The starting design is a helical minibinder of 67 residues, modelled against the hydrogenase expression/formation protein HupD from a Rhodospirillaceae bacterium.

Target sequence: MGALAAPGDAPRGVLILGLGNILLGDEGLGVRAAERLAERYELPEGVDVVDGGTTGFDLIEVLADRDRVIVLDAVDDDAGPGALVRLDQSAIPVGWTTKQSHHQLGLGDVLAALTLLDLAPNAITVLGLVPVDLELGLALSPAVAAQLDTLVDAAVAELGGLGVTLVPRQAVPA

Starting binder: RRRELAKFYSLLDDEGKLIFFDAVREYQAKGIDTNEAILRVLREHFSDYINNPEYAEAMREVEKELQ

Predicted structure:
């Protein structure tokens, strides 16, 4: 939300960006993981967690001029249902997220636009799970649901590699 | 470096942003240099924008920036 960051604005820090449509089963797993991360951990200054949904051009404003972006999303891969996948920026070609964006723009296209504007993040990483069920519905498939904590833990570890230590909240006893 | 382009882009509504980006990408896919692609897109897809002084000024500043 808001306008594009102007050149010379304050540093935008680290962004955890959840992508996907929560109405289409596993397609929403990135948003679900971002929500879970924000629920479980204290977020220090300089770290934002954002529900990016499925919007293309709105992501330009969110991603502009970030130091680091960690994207959480469903990622097709041969590793099998619920498998954790990590992609560096070099593995995100133009047109990469051809998974039916409503604005006809995938993550690769958004990054290309940011590069065109000279507002690209310094680095971007995608952490994902291989989806199983993309049918209409609010629930994650059992295979993906079982791996959602693995995805959240991977995001926490990624932040740790950047020197960002999150303070976990105590799990609530059942 | 592309300060004026970012200003122009921010003036566009969502449809205009899509048109701009898609058209620039199409020229780039044909091997056209990025600055030339942008200038062609401004001429071909946004020529009517010259009728609004704010857009016209922004477009002139982009042209100066990319030269």
């Amino acid at each position: 939300m808001g306008a594009l960051a102007a050149p010379g604005d304050a540093p935008r820090g680290v962004l955890i960006l959840g992508l996907g449509n929560i109405l289409l089963g596993d397609e929403g797993l990135g948003v679900r993981a971002a929500e879970r991360l924000a629920e479980r951990y204290e977020l220090p200054e300089g770290v934002d967690v954002v529900d990016g949904g499925t919007t293309g051009f709105d992501l330009i404003e969110v991603l502009a001029d970030r130091d680091r972006v960690i994207v959480l999303d469903a990622v097709d891969d041969d590793a099998g249902p619920g498998a954790l996948v990590r992609l560096d920026q070099s593995a995100i070609p133009v047109g990469w997220t051809t998974k039916q964006s409503h604005h006809q723009l995938g993550l690769g296209d958004v990054l290309a636009a940011l590069t065109l504007l000279d507002l690209a993040p310094n680095a971007i990483t995608v952490l994902g799970l291989v989806p199983v069920d993309l049918e209409l519905g609010l629930a994650l498939s059992p295979a993906v649901a079982a791996q959602l904590d693995t995805l959240v833990d991977a995001a926490v570890a990624e932040l740790g590699g950047l020197g960002v230590t999150l303070v976990p909240r105590q799990a609530v006893p059942a | 470096r592309r300060r004026e382009l970012a200003k122009f882009y921010s003036l566009l509504d969502d449809e205009g942003k899509l048109i701009f980006f898609d058209a620039v990408r199409e020229y780039q896919a044909k091997g056209i240099d990025t600055n030339e692609a942008i200038l062609r897109v401004l001429r071909e897809h946004f020529s009517d924008y010259i009728n609004n002084p704010e857009y016209a000024e922004a477009m002139r500043e982009v042209e100066k920036e990319l030269q």

The binder's first two helices lie across a largely hydrophobic surface. Its L5, F20 and V24, with I38 from helix 3, gather around target L116. Binder Y9 rests on target F57, I60 and L117, and binder F21 on target D109, A112 and A113. At the N-terminus, binder R1 makes a backbone hydrogen bond to target D118, and R2 bonds to the backbone of target L116.

All structures here, and all verdicts on binding, are computed rather than measured. Each variant is built on and compared with the best design so far, called the reference.

## Variant 1: Y27L/S47K

If Y27L/S47K is engineered into this binder, the target is predicted to find it much the same partner. Position 27 in helix 2 and position 47 in helix 3 make no lasting contact with the target before or after, which probably explains the indifference. The starting design remains the reference.

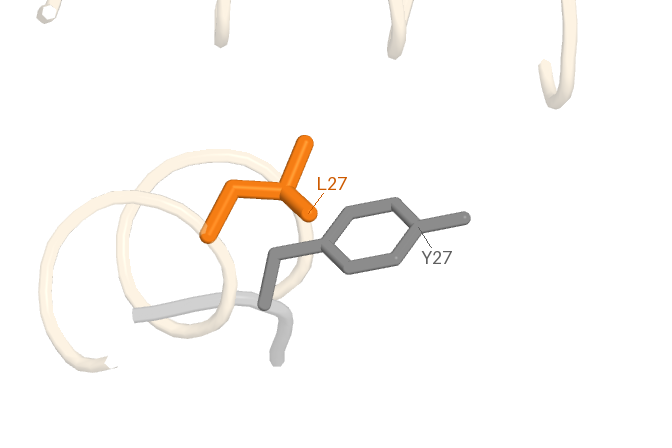
Y27L, with the old side chain in gray and the new in orange; target residues, blue in these close-ups, are too distant to appear here. Here and below, any dashes link polar atoms that lie close in one sampled model; the text counts only contacts that most of the models share.

## Variant 2: S47K/Y55L

If I had to sum up the prediction for S47K/Y55L in a word, it'd be neutral. Like position 47, position 55 in helix 4 does not engage the target with either side chain. Binder F20 loses its contact with target L116, at no apparent cost, and the reference stays.

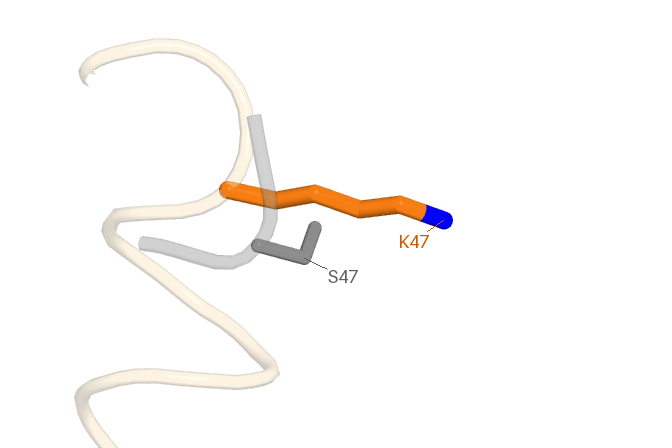
S47K, with no target residue near enough to draw.

## Variant 3: Y9D/F20I

Now, when it comes to Y9D/F20I, predicted binding gets far worse. Y9 lays a broad ring on target F57, I60 and L117, while F20 leans on target L116. The variant cannot be placed reliably, so its contacts are unknown. A short, charged aspartate seems a poor match for that greasy patch, though losing the ring at 20 may also matter.

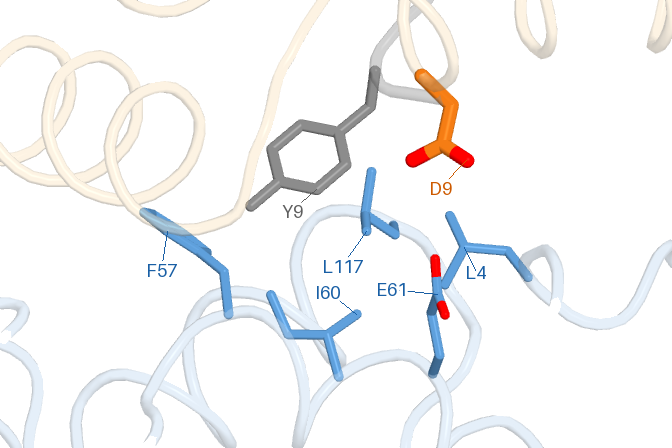
Y9D laid onto the reference pose, with target L4, F57, I60, E61 and L117.

## Variant 4: D14V/K17W

Given D14V/K17W, the variant is expected to fall short of the reference in binding. Early in helix 2, K17 lies against target F57, and D14 grazes target F57 and H103. Hydrophobic replacements might seem to suit a phenylalanine neighbour, but no dependable pose emerges. Tryptophan may be too bulky, or valine may unsettle the helix.

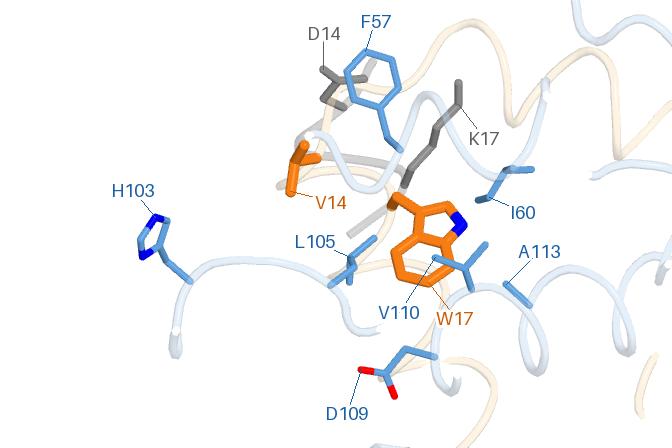
K17W and D14V, with target residues including F57, I60, H103 and L105.

## Variant 5: Y27L/T34S/M59F

The thing to know about Y27L/T34S/M59F is that it leaves the modelled interaction about as strong as before. Loop residue T34 only brushes target L116, and none of the new side chains holds a contact. Binder R2 gains a backbone hydrogen bond to target D118, while Y9 and K17 let go of target F57, and L18 of target L105. These changes may offset one another, and the variant is not kept.

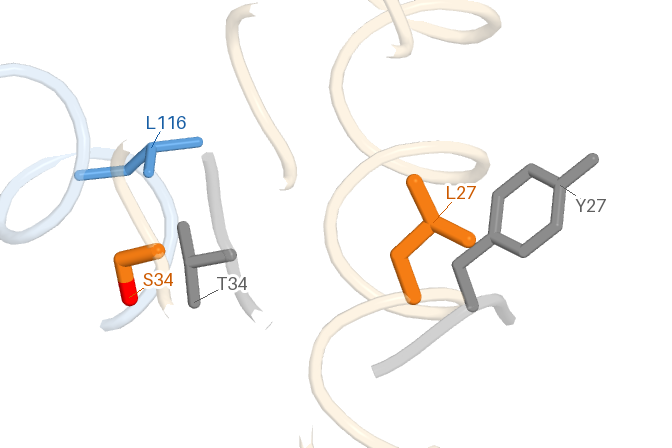
T34S and Y27L, with target L116.

## Variant 6: L18F/F21Y

With L18F/F21Y built in, the target is predicted to find the binder a looser partner. Both positions are on the contact face of helix 2, L18 against target F57 and L105, and F21 against target D109, A112 and A113. The variant's placement is uncertain. Both substitutions add bulk, so crowding is plausible, as is a cost for burying tyrosine's hydroxyl.

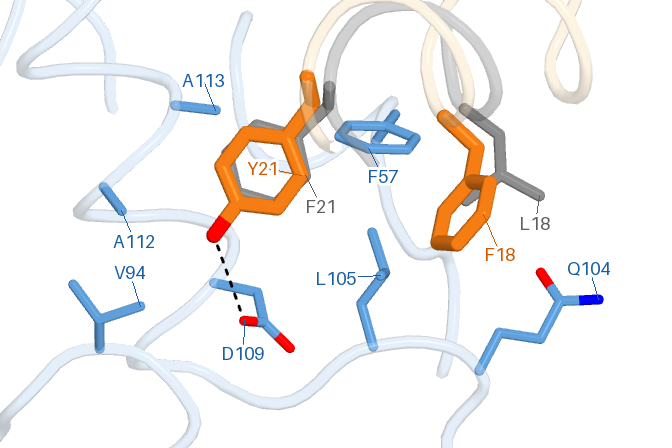
F21Y and L18F, with target residues including F57, L105, D109, A112 and A113.

## Variant 7: R2K/F20V

In a word, the prediction for R2K/F20V is worse. Both original residues engage target L116, R2 by a hydrogen bond and F20 by packing. Lysine has fewer hydrogen-bond donors than arginine, and valine covers less surface than phenylalanine. Either could loosen the hold, but there is no trustworthy pose to check against.

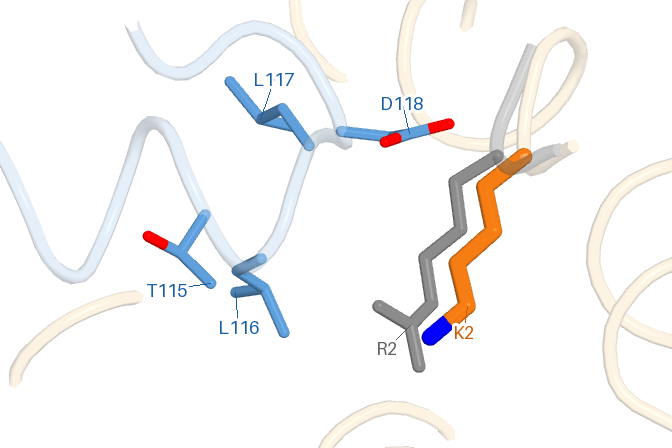
R2K laid onto the reference pose, with target T115, L116, L117 and D118.

## Variant 8: R3K/A37E/S47K

Given R3K/A37E/S47K, the variant is expected to surpass the reference in binding by a wide margin. R3 in helix 1 only grazes target P7, the two helix 3 positions have no steady contact, and none of the replacements makes one.

The whole binder shifts, however. F20 picks up target L117, F21 reaches target I60, and V24 takes over target A112 from F21. Meanwhile Y9 leaves target F57, and L18 leaves target L105. The new seating may fit the hydrophobic surface better, but the contacts do not reveal why it arises or which substitution causes it. All three carry forward into the new reference.

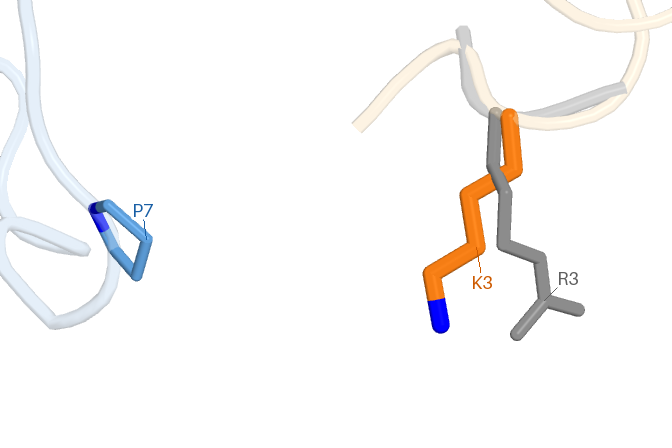
R3K, with target P7.

## Variant 9: L18E/Y27L

The thing to know about L18E/Y27L is that it strengthens the predicted interaction. Where Y27 only skimmed target L116, leucine settles against it. E18 keeps the contact L18 had with target F57, perhaps through the nonpolar stem of its side chain.

Y27L was also part of two neutral variants, so the shifted pose may have brought this position within useful reach. Neither substitution is tested alone, and both join the reference.

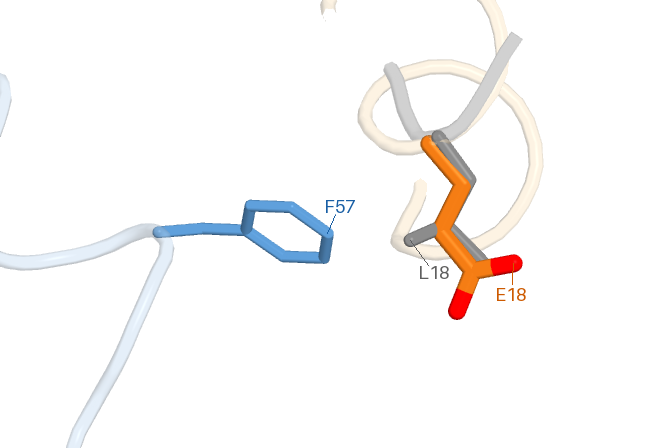
L18E, with target F57.

## Variant 10: R2I/E18L/I38R

If R2I/E18L/I38R goes into the reference, the target is expected to find it a far looser partner. Isoleucine at 2 loses the hydrogen bond to the backbone of target L116 and merely brushes that region. R38 still touches target L116, but brings a charge to a hydrophobic cluster. The restored L18 still meets target F57, though it undoes part of the previous step. Any of the three could contribute.

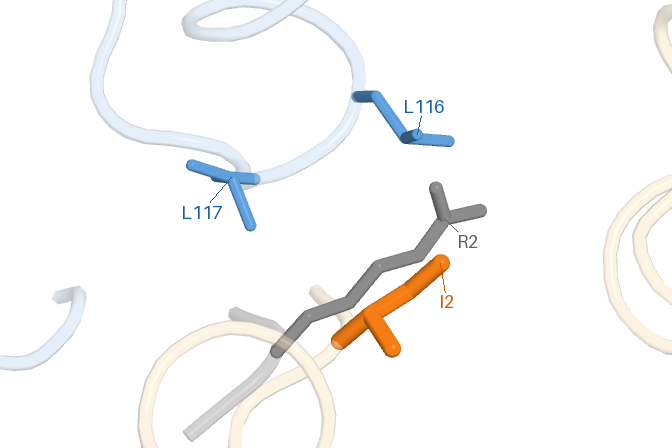
R2I, with target L116 and L117.

## Variant 11: R1W/K17M

Summed up briefly, the prediction for R1W/K17M is much worse. W1 lacks the backbone hydrogen bond to target D118 and only grazes target L116. M17 stays on target F57, but binder D14, which rests there in the reference, comes away. The N-terminus may have lost an anchor, with a further cost around target F57.

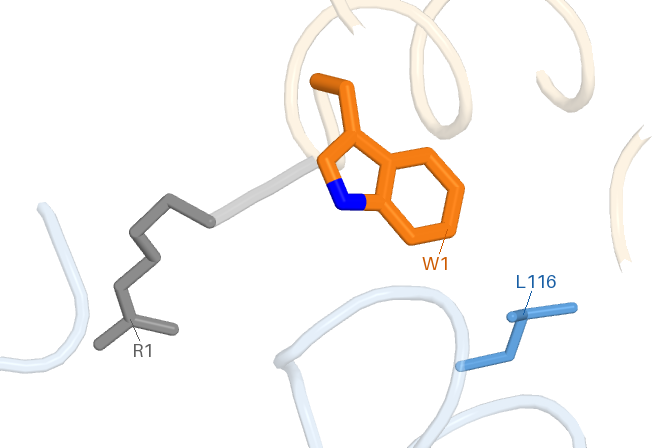
R1W, with the old binder laid onto the new pose and target L116 drawn.

## Variant 12: R1I/S10V/K17R

When it comes to R1I/S10V/K17R, computed binding drops sharply. I1 has no stable contact, so the bond to target D118 is again missing. V10 in helix 1 gives up serine's faint touch on target L4. R17 remains against target F57, while binder E18 loses it. The resemblance to the previous variant suggests a shared cause, without separating position 1 from position 17.

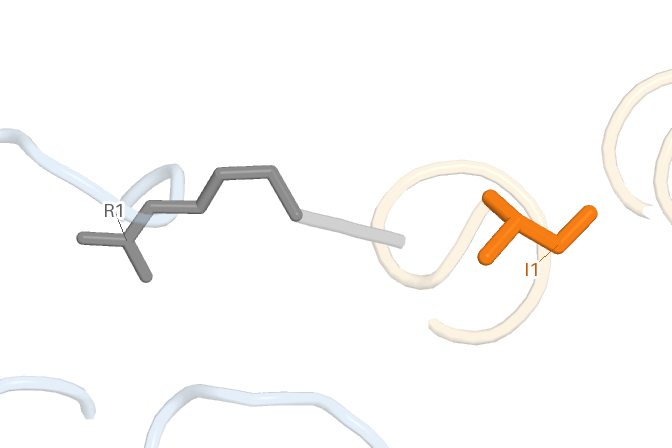
R1I, with the old binder laid onto the new pose and no target residue close enough to show.

## Variant 13: Y9R/R25K

Given Y9R/R25K, the variant is expected to bind far less well than the reference. There, Y9 covers target I60 and L117, and R25 in helix 2 forms a salt bridge with target D109. As with Y9D, a variant with a charge at position 9 finds no reliable pose, which suggests that this patch prefers an uncharged ring. Lysine at 25 keeps the positive charge but may not reproduce arginine's geometry.

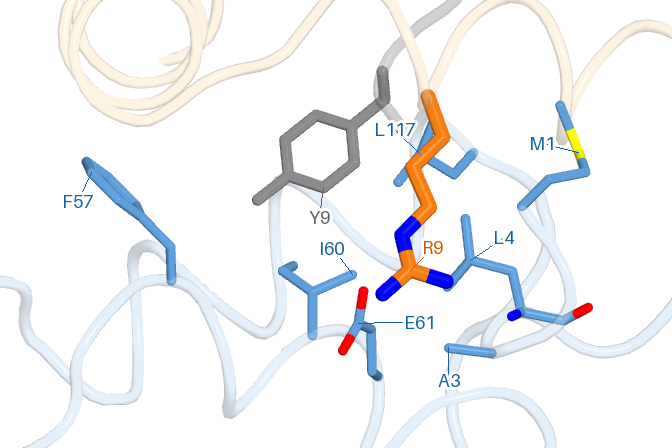
Y9R laid onto the reference pose, with target residues including F57, I60, E61 and L117.

## Variant 14: R1K/K17I/F21N

The thing to know about R1K/K17I/F21N is that it greatly weakens the modelled interaction. In the reference, F21 nestles among target F57, I60, L105, D109, V110 and A113. The small, polar asparagine retains only target L105. I17 trades target F57 for a glancing touch on target M1, while binder D14 and Q28 lose target F57 and V94, respectively.

K1 keeps the backbone bond to target D118, adds a salt bridge to target D65, and packs against target P7, D118 and L119. The damage therefore more likely comes from helix 2.

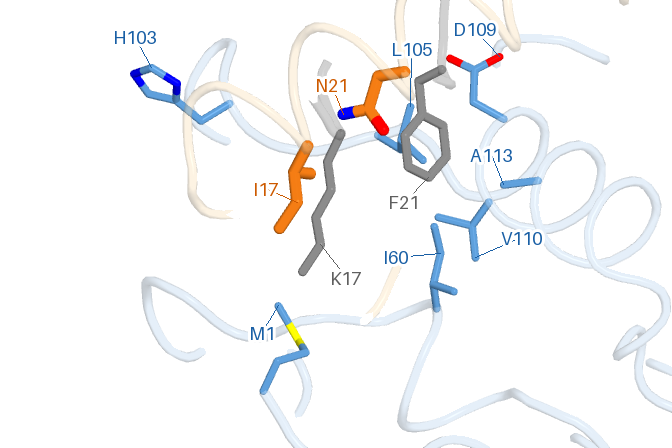
F21N and K17I, with target residues including M1, I60, L105, D109, V110 and A113.

## Variant 15: L27M/I38V

Engineer L27M/I38V into the binder, and the target is predicted to find it an essentially unchanged partner. Both positions lie against target L116 before and after. This part of the cluster seems to tolerate modest changes in shape when the side chains stay hydrophobic. The reference keeps L27 and I38.

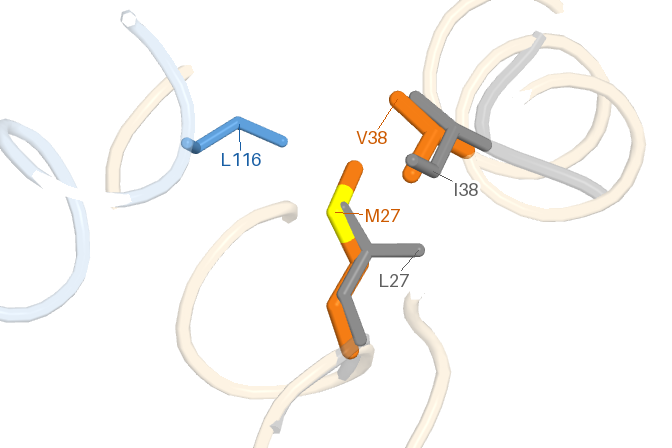
L27M and I38V, with target L116.

## Variant 16: R1H/R2Q

My one word for the computed effect of R1H/R2Q would be worse. H1 only skims target D118, without the backbone bond. Q2 rests on target L117 and D118 but no longer bonds to the backbone of target L116. Binder R25 gains packing against target D109, apparently too little to make up for the lost hydrogen bonds and the reduced positive charge near an acidic target residue.

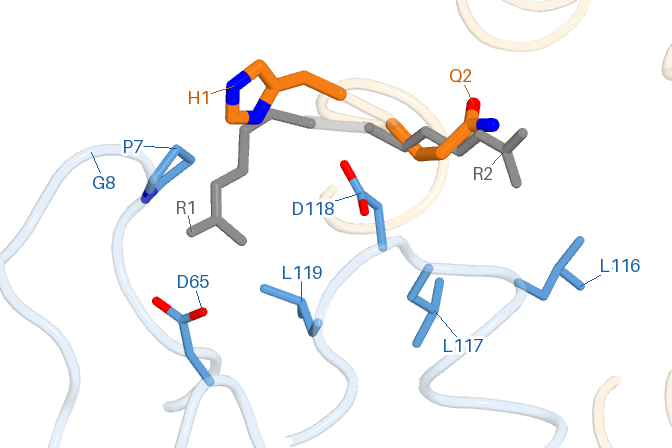
R2Q and R1H, with target residues including P7, D65, L116, L117 and D118.

## Variant 17: Y9T/F21A/R25K

Now, with Y9T/F21A/R25K, predicted binding gets much worse. T9 loses target I60 and barely reaches target L4 and L117. A21 keeps only target L105, and K25 touches target D109 without the salt bridge. Binder D14 and E18 also leave target F57, and F20 leaves target L117. Removing two rings probably hollows out the interface, though the share of each substitution is unknown.

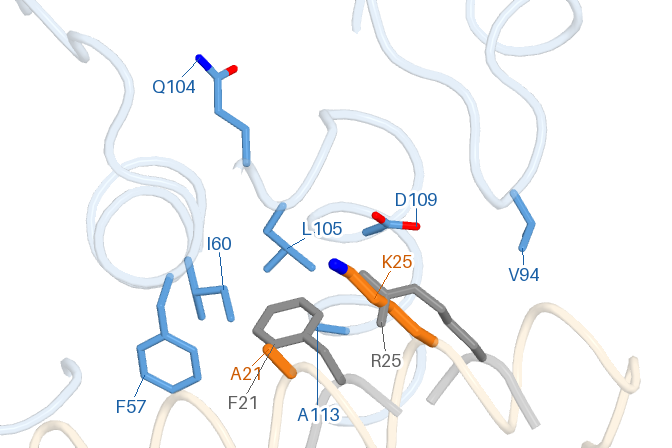
F21A and R25K, with target residues including F57, I60, V94, L105 and D109.

## What the predictions favor

The best design is variant 9, which carries R3K/L18E/Y27L/A37E/S47K relative to the start. It is predicted to bind far better than the starting design, and its interface is modelled with confidence.

Final binder: RRKELAKFYSLLDDEGKEIFFDAVRELQAKGIDTNEEILRVLREHFKDYINNPEYAEAMREVEKELQ

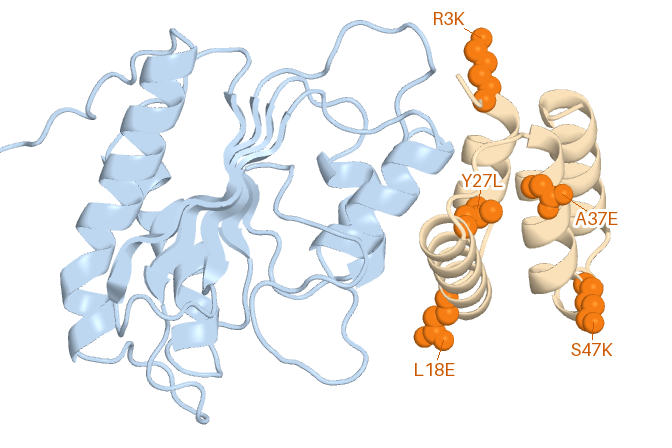
The final complex, with the target in pale blue, the binder in pale orange, and side chains that differ from the start as orange spheres.

The predictions favor aromatic side chains at the centre of the interface: binder F21 among target F57, I60, L105, D109, V110 and A113, and binder Y9 over target I60 and L117. They also favor a hydrophobic collar around target L116, made of binder L5, F20, L27 and I38, with methionine at 27 and valine at 38 tolerated together. Next to it, binder V24 covers target A112 and A113.

Around the rim, the favored residues are polar. Binder R1 and R2 hydrogen-bond to target D118 and L116, and R25 pairs with target D109. Binder D14, K17 and E18 line target F57. In the final model K3 also rests on target P7, while E37 and K47 lie outside the interface and have no clear individual role.

Because substitutions always came in groups, the cautions are inferences. The predictions argue against small or charged side chains at binder position 9, shrinking F20 or F21, putting a charge at 38, and swapping K17 for a hydrophobic residue. They also disfavor any change at the N-terminus that gives up its hydrogen bonds to the target.